An arginine projects from a strand of small ribosomal subunit protein bS16, a component of the bacterial ribosome and the target here. The site around it also includes tyrosines, loops and helices, and the binder is an 88-residue minibinder with three helices.

Target sequence: MVKIRLRRIGSKGRPFYRVVVAEATSGRNGKFVETIGIYDPVSQPKKLEIKEDRALHWLRQGAEPTETTAYLLNKTGILGTFLEERPTHKKKYGFLDKRTPATAAATTEAPAEAEAEG

Starting binder: SKEEKAKKLEKWYEKSYKKLKKRIEELLPNLDEYGIEELAEEGANDIAVRLDDLEDQGLSEEEIEKIRKKMVKKYLKALKKEFKKKKQ

Structure prediction before any mutation:
Amino acid sequence: MVKIRLRRIGSKGRPFYRVVVAEATSGRNGKFVETIGIYDPVSQPKKLEIKEDRALHWLRQGAEPTETTAYLLNKTGILGTFLEERPTHKKKYGFLDKRTPATAAATTEAPAEAEAEG
Amino acid sequence: SKEEKAKKLEKWYEKSYKKLKKRIEELLPNLDEYGIEELAEEGANDIAVRLDDLEDQGLSEEEIEKIRKKMVKKYLKALKKEFKKKKQ
């Protein structure tokens, strides 16, 4: 019944996102429950901040992330922590392996993307 | 650049939002205006952010456009299934 999804804020031409928990729409406006994080894909480096304790709480309560918010939760390690608690849920998130190339695991030394852009 | 990244995200969002809003209005005619807009926004946000990530992973423009179309169809299918249960 509860979803974890992105809500766009910010001005035109400057996308900025909140990661929110909300009830699924059921023929009326979905009820907002909580903002648990932010995602700024335009900043350099990209800014992704999710409150781990709040995200885990909602995941444990059965909140369903959208495919993209599942990806973001995975990038932060939060989804991984949840799946260690609930290993039977791992198959539900198998689609993340198709989106994350194996080469990401090979680049653990330095965040080269943090260098100045040309 | 930051400006090019922002423009691409905006373009993907707007393209997806317009398509989704139109399709959701046709698919769920009994849903109120706020519900239609909320669903269109949810789908468009999800798609735009995913496409941005796929570009960062090095997928071509052609591959990204193919995935965008698939995501739109998948989202609408999920909505139709969700609201079919509510109507029963």

Every structure here is predicted, and the effect of each swap is judged from the modelled interface, not from an experiment.

## Step 1

What happens with D32N, V49T and R50A? The design ranks lower than the start. Binder V49, on helix 2, nestles among the target's L6, Y17, Y39 and T68. Threonine brings a hydroxyl into this largely nonpolar patch and loses T68, while A50 gives up a salt bridge to target E67. Either change could matter. Loop position 32 only grazes the target before and after.

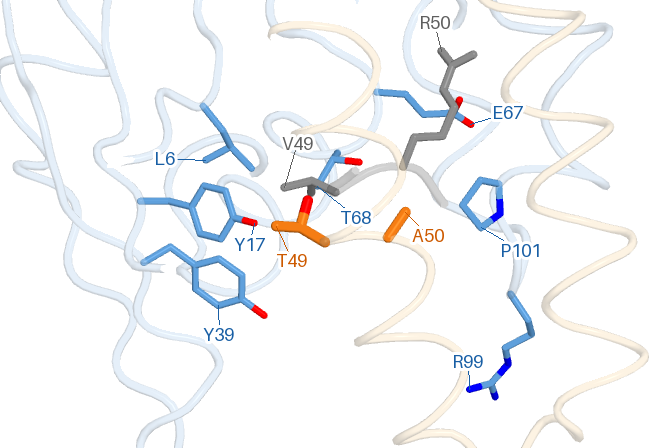
V49T and R50A near target L6, Y17, Y39, E67 and T68, with old side chains gray, new ones orange and target residues blue. In every panel, a dashed line is a polar contact in that particular model; the text counts only contacts that most of the models share.

## Step 2

How do E38R and L39F fare on helix 2? They come out behind in the prediction. Binder E38 forms a salt bridge with target R5. Arginine instead sets like charges together, a plausible cost despite new hydrogen bonds to the target backbone at E23, A24 and S26. F39 loses leucine's contact with target T25.

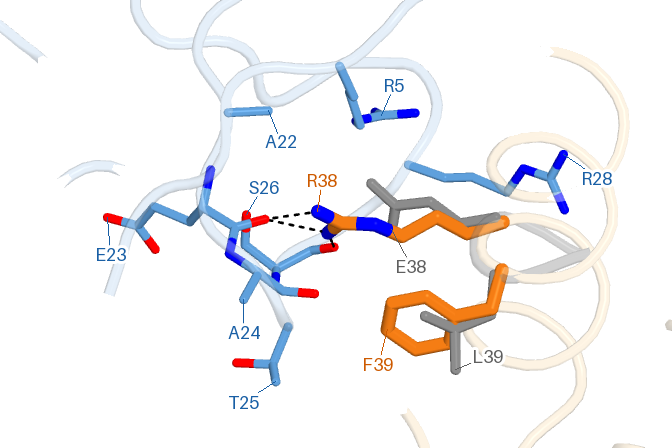
E38R and L39F near target R5, A24 and T25, with the old binder laid onto the new pose.

## Step 3

What follows from shortening two acids with E42D and D46S? The modelled interface deteriorates. On helix 2, D42 still lies against target R5 but lacks glutamate's salt bridges to K3 and R5. S46 retains only a backbone hydrogen bond to target T68, where aspartate also bonds through its side chain to T66 and T68. The two losses cannot be weighed separately.

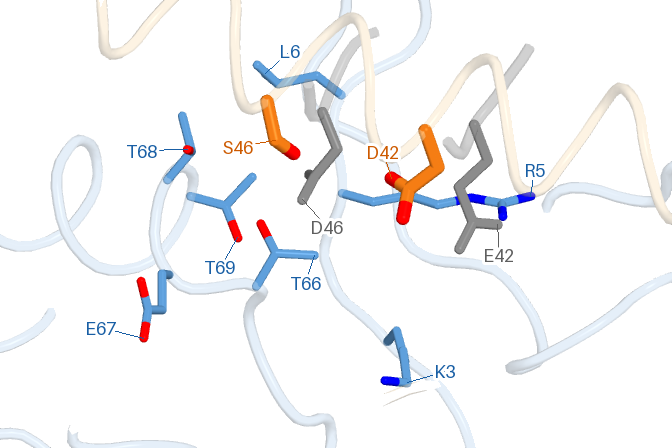
E42D and D46S beside target K3, R5, T66 and T68.

## Step 4

Where do L31M, E42L and D56E leave the design? Predicted affinity falls. Binder L42 rests against target R5 but cannot pair with its charge or that of K3, and M31 loses the loop's contact with target G27. E56 preserves the salt bridge to target K46, so the other two swaps look likelier causes.

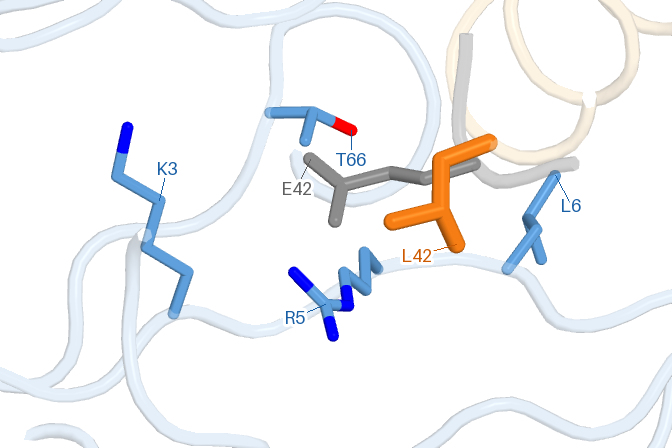
E42L beside target K3, R5 and T66.

## Step 5

What is the effect of V49I with R50Y? The pair is expected to hurt. Binder I49 keeps valine's neighbours and also reaches target P41, while Y50 trades the salt bridge with target E67 for contact with R99. The lost charge pair or a crowded isoleucine could be responsible; touching more of the target is no guarantee of a better prediction.

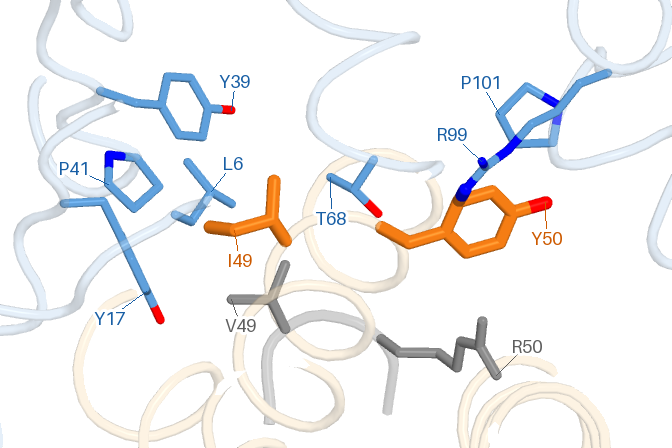
V49I and R50Y near target Y17, Y39, P41 and R99.

## Step 6

How does the model respond to A48M and E82R? The design ranks lower, and the binder shifts position. M48, on helix 2, presses against target Y17, which alanine only brushes, and R82 on helix 3 loses a faint contact. Binder N45 gains a hydrogen bond to Y17, but E42 loses its salt bridge to target K3 and L9 leaves target P15. The added bulk may be displacing the binder.

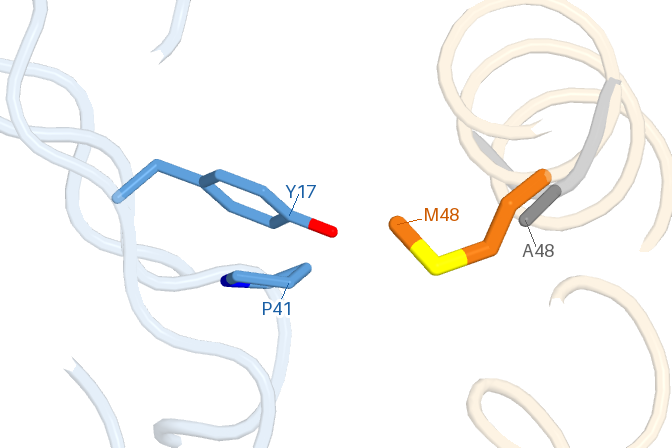
A48M beside target Y17 and P41, with the old binder laid onto the new pose.

## Step 7

What about G35A together with L39F? The ranking is essentially unchanged, and the starting design stays. Binder position 35 only skims the target as either residue, and F39 touches target T25 more lightly than leucine does. Since phenylalanine is tolerated here, E38R becomes the likelier cause of the decline in step 2.

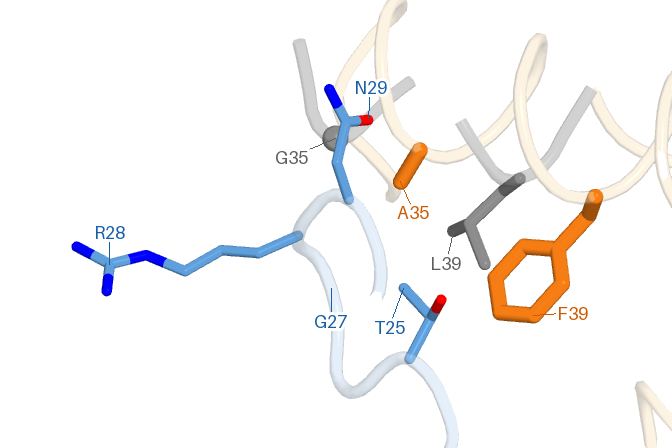
G35A and L39F near target T25 and G27.

## Step 8

What do E38D and F83W do? The modelled interface improves, making this the best design so far. Binder D38 keeps the salt bridge to target R5 and also nestles against T25 with a hydrogen bond, so the shorter acid seems well placed to serve both. W83, on helix 3, loses phenylalanine's contact with T25, and binder E42 gains one with target T66. The contacts point to D38, though the swaps are not separated.

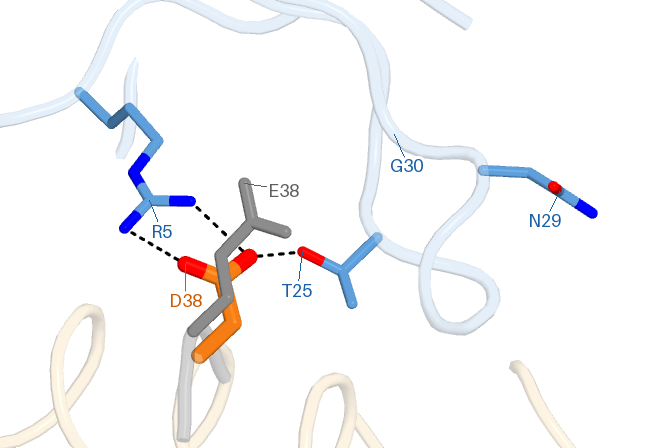
E38D beside target R5 and T25.

## Step 9

With those swaps in place, how do Y34S and R50F compare? They come out about level and are not kept. Binder S34 largely gives up tyrosine's contact with target G27 and R28. R50 now lies against target Y71 and hydrogen-bonds to it, whereas F50 only grazes T68. Neither original side chain appears essential in this design.

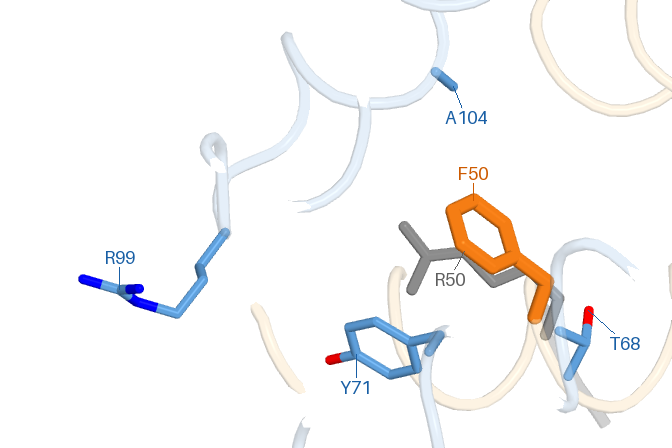
R50F near target T68 and Y71.

## Step 10

What comes of L9I, L54Y and K87N? The design ranks higher, and all three swaps carry forward. On helix 1, I9 sits against target P15 and P41, just as leucine does. Binder Y54 only skims target T100, and position 87 stays clear of the interface. Elsewhere, binder K74 settles against target E67 and D46 loses a hydrogen bond to T68. These contacts offer no clear explanation for the gain.

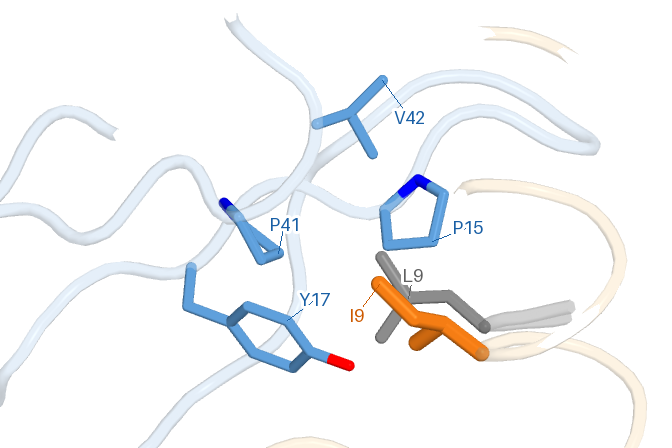
L9I beside target P15 and P41.

## Step 11

How do K2E and A6M play out on helix 1? Predicted affinity falls below that of the best design so far. Binder E2 keeps contact with target V42 but loses Q44, while M6 reaches beyond V42 to R14 and P15. The charge reversal or the extra bulk may be unwelcome, but the contacts do not settle which.

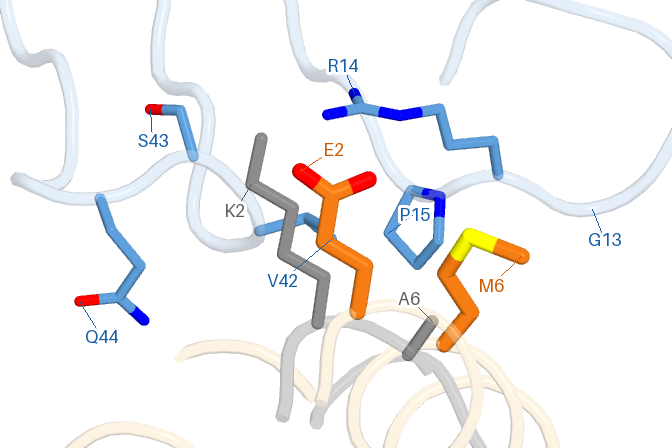
K2E and A6M near target R14, P15, V42 and Q44.

## Step 12

What if I9L and D38E restore two starting residues? The design comes out behind in the prediction. Binder L9 touches the same target prolines as isoleucine. E38 keeps the salt bridge to target R5 but loses both the hydrogen bond and the close contact with T25. This supports a preference for aspartate, though position 9 may contribute.

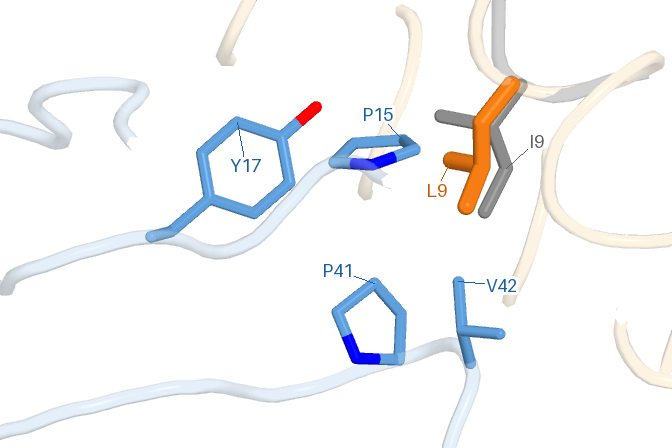
I9L beside target P15 and P41.

## Step 13

What is the result of G35D, V49E and Q57Y? The modelled interface deteriorates sharply, and the binder moves. E49 pulls away from target L6 and Y17 and forms a salt bridge with R99. Binder Y57 lies along target R99 to P101 and D35 meets G27, while D38 loses its hydrogen bond to T25. Putting a charge into the nonpolar patch is a likely cause, though it is not tested alone.

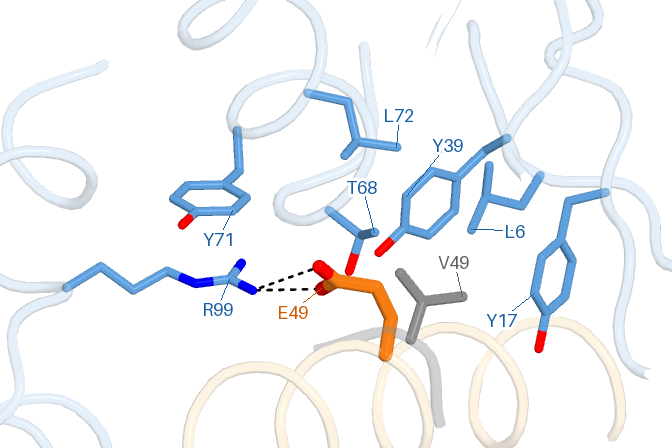
V49E among target L6, Y17, Y39, T68 and R99.

## Step 14

Where do E10D and E42M land? The prediction hardly moves, and neither is adopted. Binder D10 keeps the salt bridge to target R8 and adds a hydrogen bond to the backbone of G13. M42 loses the salt bridges to target K3 and R5 but still lies against R5 and T66. A long side chain may matter more than charge here, unless D10 masks a loss.

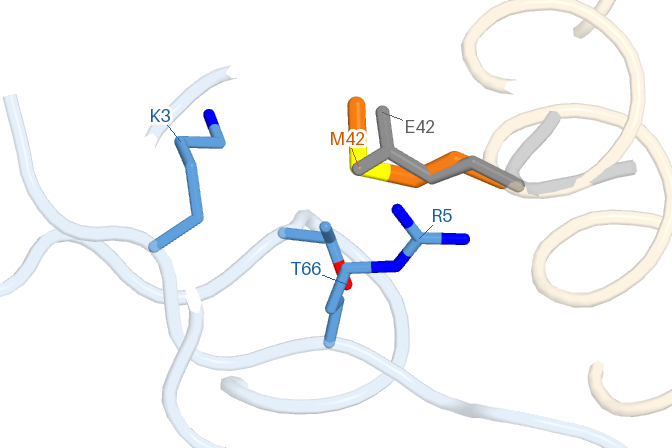
E42M beside target K3, R5 and T66.

## Step 15

What happens under I9G and L59I? Together they are expected to hurt. Glycine leaves no side chain to cover target P15 and P41, and it tends to loosen helices. Binder K2 and A6 also lose target V42, consistent with helix 1 losing its footing. Loop position 59 gives up only a faint contact with target T100.

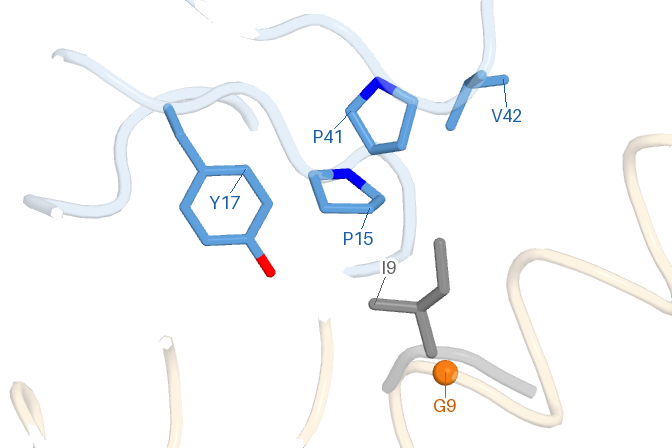
I9G beside target P15, P41 and V42.

## Step 16

How does replacing three acids through E10Q, D38N and E63M turn out? The design ranks lower. Binder Q10 and N38 hydrogen-bond to target R8 and R5 respectively, in place of salt bridges, and N38 also loses T25. Position 63 is away from the interface. Neutral amides seem to be poorer partners for at least one of these arginines.

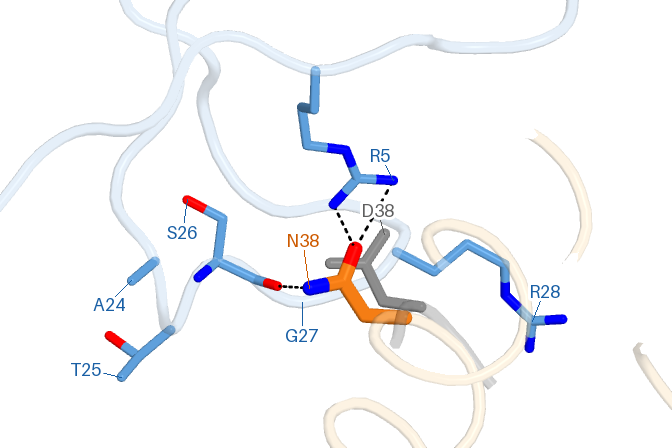
D38N beside target R5 and T25.

## Step 17

What do L31K, N45H and E63K bring? Predicted affinity falls. On helix 2, H45 keeps asparagine's contact with target Y17, adds a hydrogen bond to it and reaches R8. However, binder K31 loses a light touch on the target, and neighbouring D32 lets go of target G27 and R28. K63 makes no contact, but added positive charge may suit this basic target poorly.

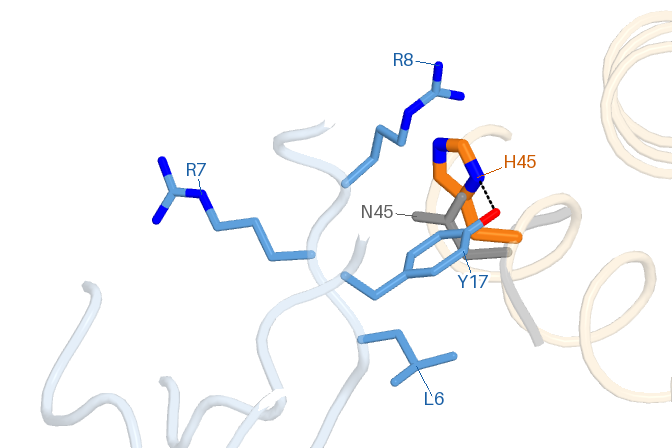
N45H beside target R8 and Y17.

## Step 18

How do M71G and K74E fare on helix 3? They come out behind in the prediction. Binder K74 forms a salt bridge with target E67, whereas E74 puts two negative charges together. G71 loses methionine's slight contact with target T68 and may weaken the helix. Repulsion is a plausible cause, with glycine perhaps adding to it.

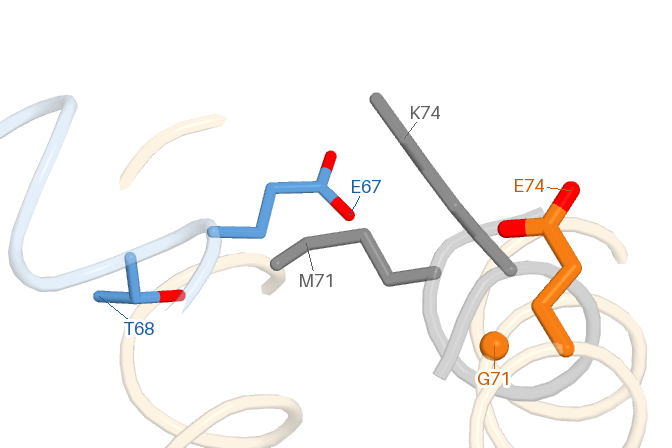
M71G and K74E near target E67 and T68.

## What the predictions favor

The best design overall comes from step 10 and carries L9I, E38D, L54Y, F83W and K87N. It ranks far higher than the start, and its interface is predicted with confidence.

Final binder: SKEEKAKKIEKWYEKSYKKLKKRIEELLPNLDEYGIEDLAEEGANDIAVRLDDYEDQGLSEEEIEKIRKKMVKKYLKALKKEWKKKNQ

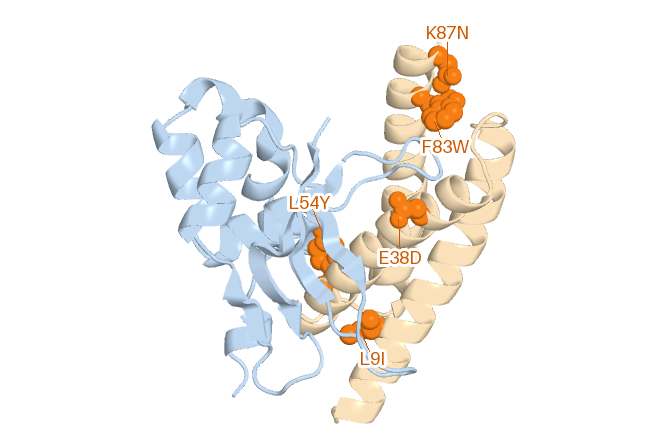
The final complex, with the target pale blue, the binder pale orange and side chains that differ from the start as orange spheres.

Because every step combines swaps, preferences at single positions remain inferences. The predictions favor a compact nonpolar residue at binder position 49, valine in particular, against target L6, Y17, Y39 and T68. They also favor a branched hydrophobic residue such as isoleucine at position 9, covering target P15 and P41.

Around these contacts, the favored charges complement the target's. Aspartate at binder position 38 engages both R5 and T25, an acid at position 10 pairs with R8, and lysine at position 74 pairs with E67. Binder D46 hydrogen-bonds to target T66 and T68, while D52, D53 and D56 pair with target K46 or K75. Position 42 seems to suit a long side chain, glutamate or methionine, along target R5. Positions 34, 35, 39 and 50 tolerate some change.

The predictions argue against like charges facing target R5 or E67, polar or charged residues at binder position 49, glycine at position 9, and neutral amides replacing the acids at 10 and 38. Added bulk at positions 6, 45 and 48 also appears only in lower-ranked designs, even though it makes new contacts.